The binder covers a surface of a Bacteroidota YdhG-like domain-containing protein where strands and neighbouring loops present a mix of aromatic and polar side chains. All structures and binding effects here are computed, not measured at the bench.

Target: MSTVAFKSIEAYHAQFPQEVKTRLQKLFQILQQELPGAEICFRYNMPTFRYTKNVVHYAAFTAHIGFYPTPKPILFFKNELSTFKTSKGAIQFQHNQPMPWELIKTIVRYRLKQV

Starting nanobody: QVQLVESGGGLVQAGGSLRLSCAASGNIGDLKLVGWYRQTPGSQRELVATILLDGGFSAGNTNYVDSVKGRFTISGDNAKNTVYLQMSSLKPEDTAVYYCNLGDIYFLDDDSEDYWGQGTQVTVSS

Folding the sequences together gives this model.
Amino acid sequence: MSTVAFKSIEAYHAQFPQEVKTRLQKLFQILQQELPGAEICFRYNMPTFRYTKNVVHYAAFTAHIGFYPTPKPILFFKNELSTFKTSKGAIQFQHNQPMPWELIKTIVRYRLKQV
Amino acid sequence: QVQLVESGGGLVQAGGSLRLSCAASGNIGDLKLVGWYRQTPGSQRELVATILLDGGFSAGNTNYVDSVKGRFTISGDNAKNTVYLQMSSLKPEDTAVYYCNLGDIYFLDDDSEDYWGQGTQVTVSS
């Protein structure tokens, strides 16, 4: 058993302050629109969208939302991501900064072509 | 390679408390999922609690099986690369070998490498 599938997406979002919850809800809606028919589940304690393999994850932390589209999209969009903190498989969207919704859509569409 | 060392197990009376530690060393990424599992003889390992770390901690990034909610708390100390399981209100049913697991979520797929510690015995007398 590699997952602990005891939480709903709504229950996950509800744990956070309203302003973070609102961002998570919009992120979820965008992912749902961009990844039609994907399984929505929890992997690694994170809301996860998958087809035959994991496509993207996200999670909220004290100061940021982490977005995890795998390493290749991050490397490909490194110029567009230059104002965001990134690591090999992770992008951080600070709570005190605007969310780059259009860039997120673009990254997800790129990731979808890989799966 | 990654190495995990658990400590803090022992014998305790029902109602008592213990704190387990899982110290990680080696080439560890920033994004990591750490879990505590437990196993009794003749059974499969079962999940107890998990914590997701990405340079910070939030209570919303922990998960517990129902049987330990309100009694166990998982936490991390990034400076020490250590994860803790604070166990309180212990019951005889909590008796098991407790294992630390670090899930390498670098590739974020089902075949990610997992690392396990050696286990530490927790025995709760009635």
């Amino acid at each position: 058993m590699s997952t602990v599938a005891f939480k709903s997406i709504e229950a996950y979002h509800a744990q956070f302050p309203q302003e973070v919850k609102t961002r998570l809800q919009k992120l979820f809606q965008i992912l749902q629109q961009e990844l039609p028919g994907a399984e929505i589940c929890f992997r690694y304690n994170m809301p996860t969208f998958r087809y035959t393999k994991n496509v993207v994850h996200y999670a909220a932390f004290t100061a940021h939302i982490g977005f995890y589209p795998t390493p290749k999209p991050i490397l490909f969009f490194k110029n567009e991501l230059s104002t965001f903190k990134t690591s090999k498989g992770a992008i951080q969207f600070q709570h005190n900064q605007p969310m780059p919704w259009e860039l997120i859509k673009t990254i997800v569409r790129y990731r979808l072509k890989q799966v | 390679q990654v190495q995990l060392v658990e400590s803090g197990g022992g014998l305790v009376q029902a109602g008592g408390s213990l704190r387990l530690s899982c110290a990680a060393s080696g080439n560890i990424g920033d994004l990591k999922l750490v879990g505590w599992y437990r196993q009794t003889p003749g059974s499969q390992r079962e999940l107890v609690a998990t914590i997701l770390l990405d340079g910070g901690f939030s209570a919303g990034n922990t998960n517990y099986v129902d049987s330990v909610k309100g009694r166990f708390t998982i936490s991390g100390d990034n400076a020490k690369n250590t994860v803790y399981l604070q166990m309180s209100s212990l019951k005889p049913e909590d008796t098991a070998v407790y294992y630390c697991n670090l899930g390498d979520i670098y590739f974020l797929d089902d075949d990610s490498e997992d690392y396990w510690g050696q286990g530490t015995q927790v025995t709760v007398s009635s």

Numbering runs sequentially along each chain, not by an antibody scheme. Each mutant is built on the best design so far, the template. Swapped residues are always the binder's, and the residues they touch are the target's.

The first mutant is D54P with F57Y, in CDR2. D54 rests on target F61 and Y68 and hydrogen-bonds to H64 and Y68; the F57 backbone bonds to T62. Against the template, the pair likely loses on binding. No reliable pose emerges. Proline cannot supply aspartate's hydrogen bonds, a plausible cost, though either swap could be responsible.

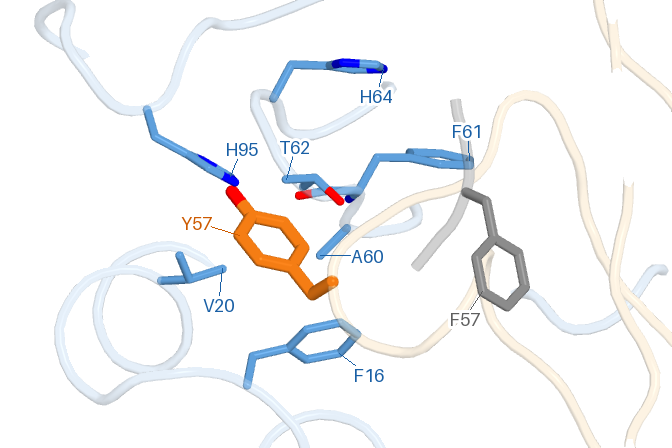
F57Y, overlaid on the earlier pose near target F61, T62 and H64, with the old side chain gray, the new one orange and target residues blue. Dashes in these pictures mark polar contacts in a single prediction; a bond that most other predictions lack is treated as absent in the text.

F107Q changes a CDR3 residue with no steady contact. This variant wins on predicted affinity and becomes the template. Q107 only grazes target K88, and binder F57 loses its backbone bond. The contacts do not explain the gain; perhaps a polar residue suits this loosely engaged position.

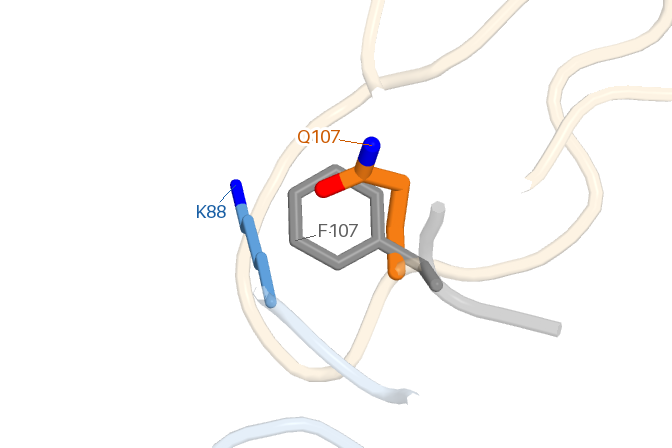
F107Q beside target K88.

D30I, L52A and I105T span the three CDRs. D30 lies against target S87, L52 against M46 and F61, and I105 against Y44. Placed in the template, they shift predicted binding sharply for the worse. The pose is uncertain; shrinking two hydrophobic side chains may strip away packing, but no swap is isolated.

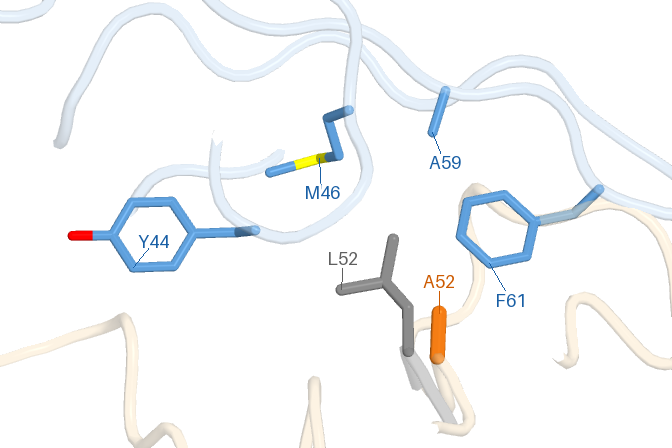
L52A, overlaid on the earlier pose near target Y44, M46 and F61.

Next come S58D in CDR2 and G103K and Y106E in CDR3. Only Y106 has steady contacts, with target P71 and G89. The set likely beats the template on binding, and all three carry forward. E106 hydrogen-bonds to S87 and the G89 backbone and lies along K88. A carboxylate plausibly suits this lysine-bearing loop, although D58 and K103, still without steady partners, may contribute.

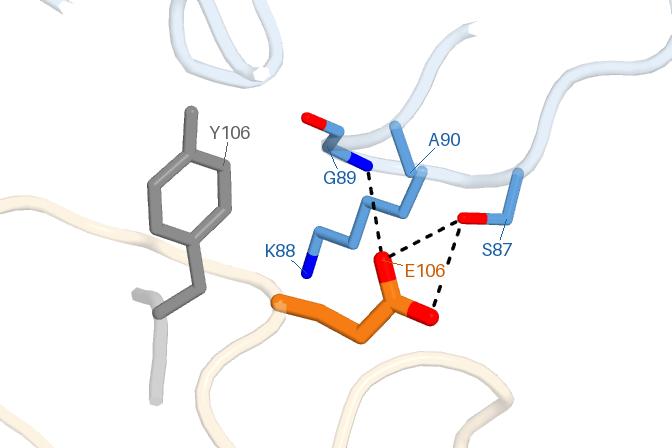
Y106E by target S87, K88 and G89, with the old binder overlaid on the new pose.

L31F, in CDR1, accompanies D54Y. L31 touches target Y68, while D54 bonds to H64, Y68 and, through its backbone, Q92. The variant loses heavily on predicted affinity. F31 adds contact with M46, and Y54 reaches S87 and A90 but gives up the aspartate's bonds. Extra aromatic packing apparently cannot replace them.

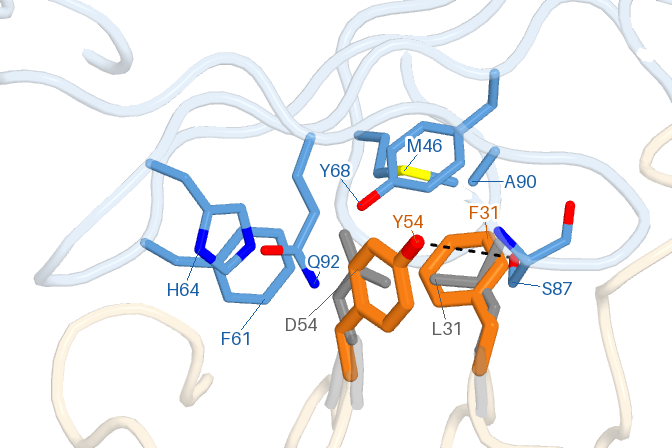
D54Y and L31F among target M46, H64, Y68 and S87.

T50N in CDR2 comes with S112L in CDR3. T50 hydrogen-bonds to target N45, and S112 brushes Y44. Together they leave modelled binding about where it was, so the template stays. N50 keeps the bond and L112 settles against Y44. Binder D58 gains bonds to target T62, while binder L108 loses its backbone bond to target H57, possibly an even trade.

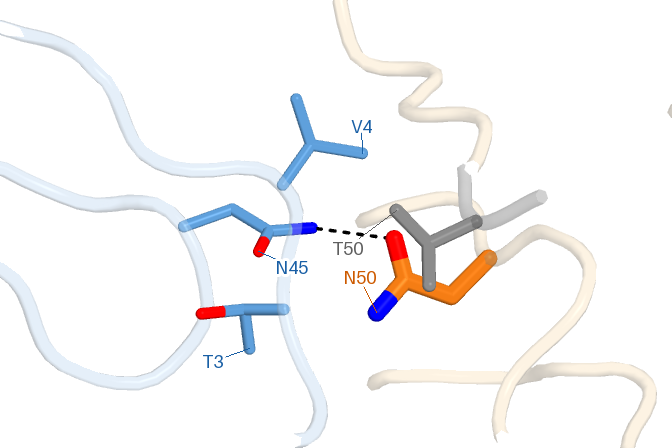
T50N near target T3, V4 and N45.

D30N, L52V and D54E alter the residues facing, respectively, target S87, the M46/F61 patch and the H64/Y68 pair. They likely tie with the template on binding and are not kept. N30 bonds to S87, V52 trades F61 for N45, and E54 retains the bonds to H64 and Y68. The site seems to accommodate a longer acid.

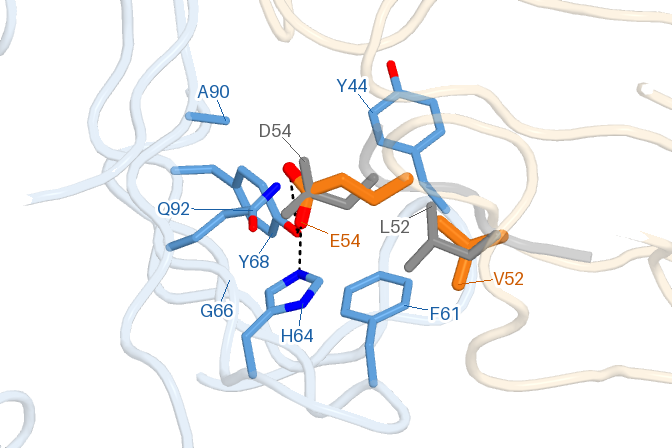
D54E and L52V with target F61, H64, Y68 and Q92.

D30E and L31N in CDR1 join D111N in CDR3. The old residues touch target S87, Y68 and, faintly, Y44, in that order. This mutant loses on computed affinity. E30 nearly lets go of S87, N31 bonds to it while staying on Y68, and N111 has no steady partner. Binder D54 also stops packing against target Y68, so poorer coverage of that ring may matter.

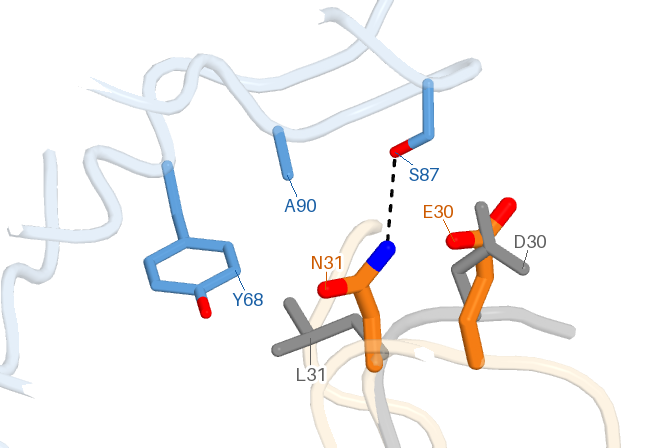
L31N and D30E near target Y68, S87 and A90.

L52Y and L53V in CDR2 are combined with D110Y in CDR3. L52 sits on target M46 and F61, L53 skims F61, and D110 forms salt bridges with R43 and R50. The swaps move predicted binding strongly in the unfavorable direction. With no dependable pose, crowding at 52 and lost charge pairing at 110 remain guesses.

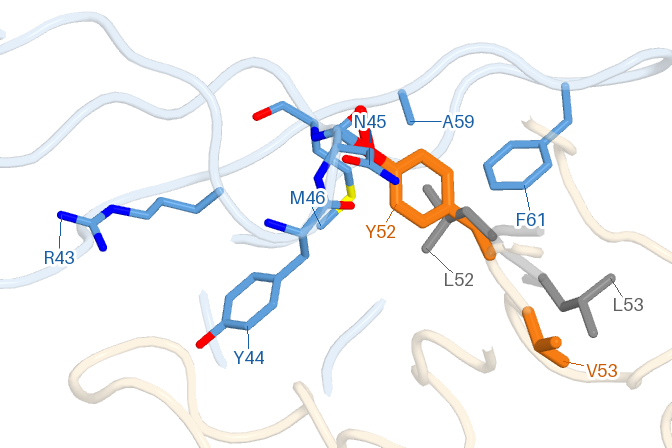
L52Y and L53V near target Y44, M46 and F61.

D109T and S112N both lie in CDR3. The D109 backbone bonds to target Y44 and N54, and S112 grazes Y44. The likely result is a tie on binding, leaving the template unchanged. T109 keeps only the Y44 bond, while N112 packs against and bonds to Y44, perhaps compensating.

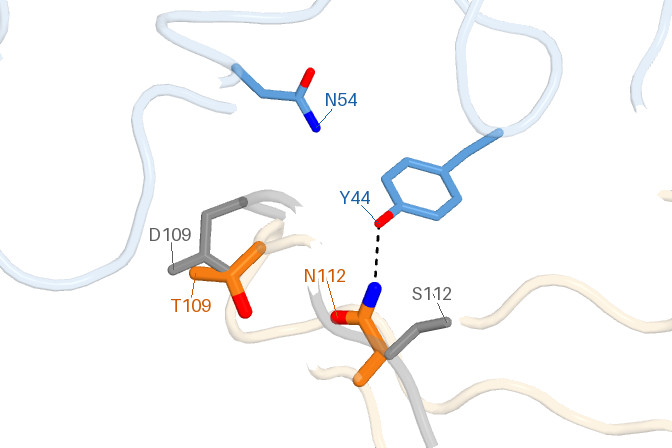
D109T and S112N beside target Y44 and N54.

D54K alone replaces the aspartate bonded to target H64, Y68 and Q92. The variant loses by a wide margin on predicted affinity. K54 touches only F61, and binder E106 and L108 shed contacts too. This isolates position 54: a long, positive hydrogen-bond donor apparently cannot stand in for a negative acceptor.

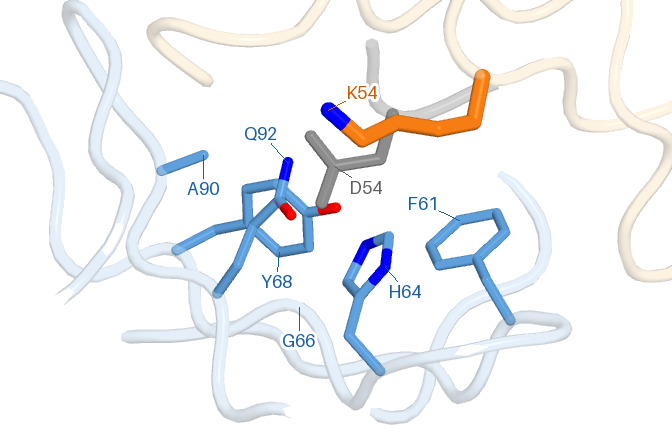
D54K among target F61, H64, Y68 and Q92.

L33M, T50L and D109Y change one residue per CDR. L33 touches target Y44, T50 bonds to N45, and the D109 backbone bonds to Y44 and N54. In the template, they shift modelled binding unfavorably. M33 adds contact with N45, but L50 moves to T3 and Y109 to T70. The vanished hydrogen bonds, including those anchoring the CDR3 backbone, may be the cost.

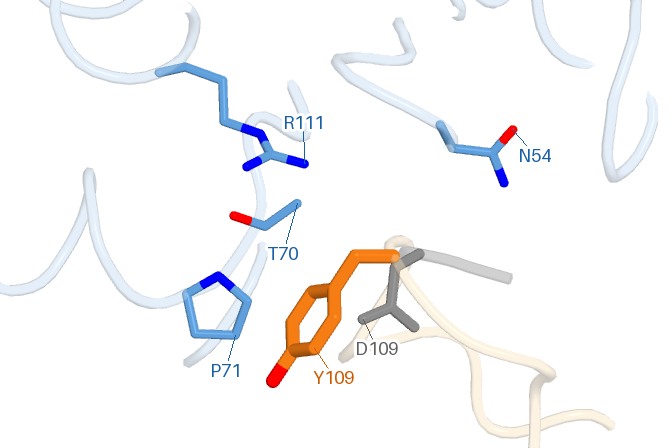
D109Y near target N54, T70 and P71.

D54N comes with L108R and D110G in CDR3. D54 bonds to target H64, Y68 and Q92; L108 lies against H57, Y68 and G89; D110 pairs with R43 and R50. The trio likely loses badly on binding. N54 still bonds to H64 and Y68 but loses Q92, while R108 and G110 hardly reach the target. Lost packing and lost negative charge could both contribute.

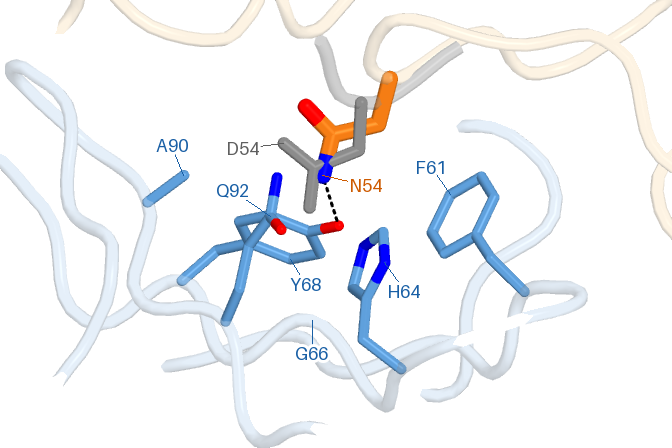
D54N with target F61, H64, Y68 and Q92.

S112V changes the serine that lightly touches target Y44. It ties on predicted affinity and is not kept. V112 packs against the ring, as leucine and asparagine do in the earlier ties, suggesting that this contact adds little.

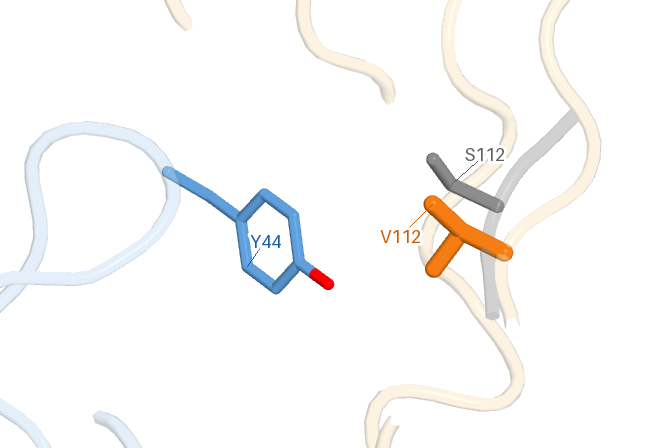
S112V beside target Y44.

T50V and A59G are both in CDR2, where T50 bonds to target N45 and A59 brushes T62. They shift predicted binding favorably, and both enter the template. V50 rests against N45, and G59 skims F61 and T62. Binder N63 now bonds to target N45, and the binder's D54 side chain to target Q92. Valine may preserve threonine's shape while N63 takes over the polar role, though glycine's flexibility could also help.

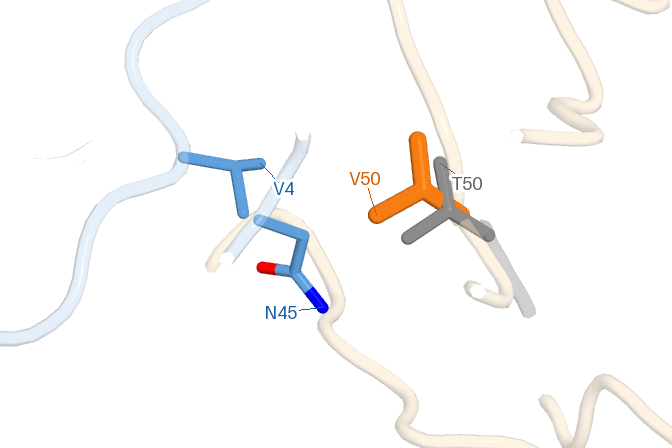
T50V near target V4 and N45.

D104P and Q107Y lie in CDR3. D104 has no steady partner, and Q107 grazes target T70, P71 and K88. Against the new template, the pair likely loses on binding. Y107 packs against P71 and K88 and bonds to K88, but binder D30 and E106 lose their hold on target S87, and binder D54 its bond to Q92. Proline may distort the loop, or the ring may displace its neighbours.

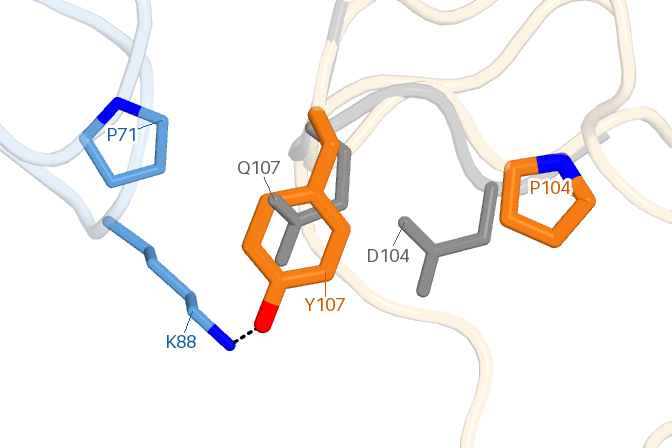
Q107Y and D104P near target P71 and K88.

D54P is combined with I105W and L108Y. D54 bonds to target H64, Y68 and Q92, I105 touches Y44, and L108 nestles among Y44, H57, Y68, T70 and G89. The variant falls far behind on predicted affinity. The pose shifts: W105 spreads across Y44, M46, H57 and Y68, but P54 touches only F61 and Y108 only P71. Removing the acid while enlarging CDR3 residues probably unseats the binder.

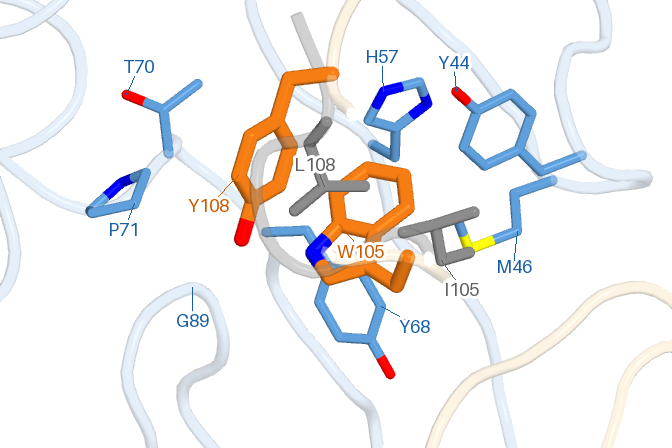
L108Y and I105W among target Y44, H57, Y68 and P71.

The best design overall carries T50V, S58D, A59G, G103K, Y106E and F107Q. It is predicted to bind far better than the start, with a confidently modelled interface.

Final nanobody: QVQLVESGGGLVQAGGSLRLSCAASGNIGDLKLVGWYRQTPGSQRELVAVILLDGGFDGGNTNYVDSVKGRFTISGDNAKNTVYLQMSSLKPEDTAVYYCNLKDIEQLDDDSEDYWGQGTQVTVSS

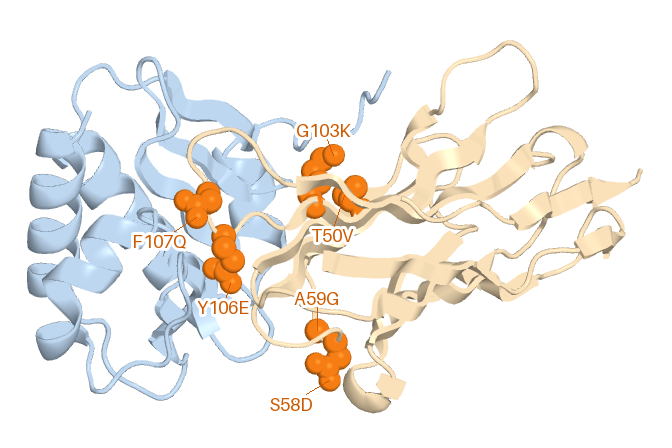
The final complex, with the target pale blue, the binder pale orange and side chains that differ from the start as orange spheres.

The predictions favor an acid at binder position 54, facing target H64, Y68 and Q92. Glutamate appears tolerated, whereas every mutant that removes the charge fares worse. Around it they favor medium-sized aliphatic side chains: binder L31 on target Y68, L52 on M46 and F61, L33 and I105 on Y44, and L108 among Y44, H57 and Y68. At the edges, they favor glutamate at 106 against the target's S87–G89 loop, glutamine over an aromatic at 107, and a compact residue at 50 beside target N45, which binder framework residues N61 and N63 also hold.

The clearest thing to avoid is lysine at 54. With less certainty, because these swaps come in groups, the predictions also disfavor alanine or tyrosine at 52, arginine or tyrosine at 108, and removal of the acid at 110. Extra contact, as at 112, does not by itself improve predicted binding.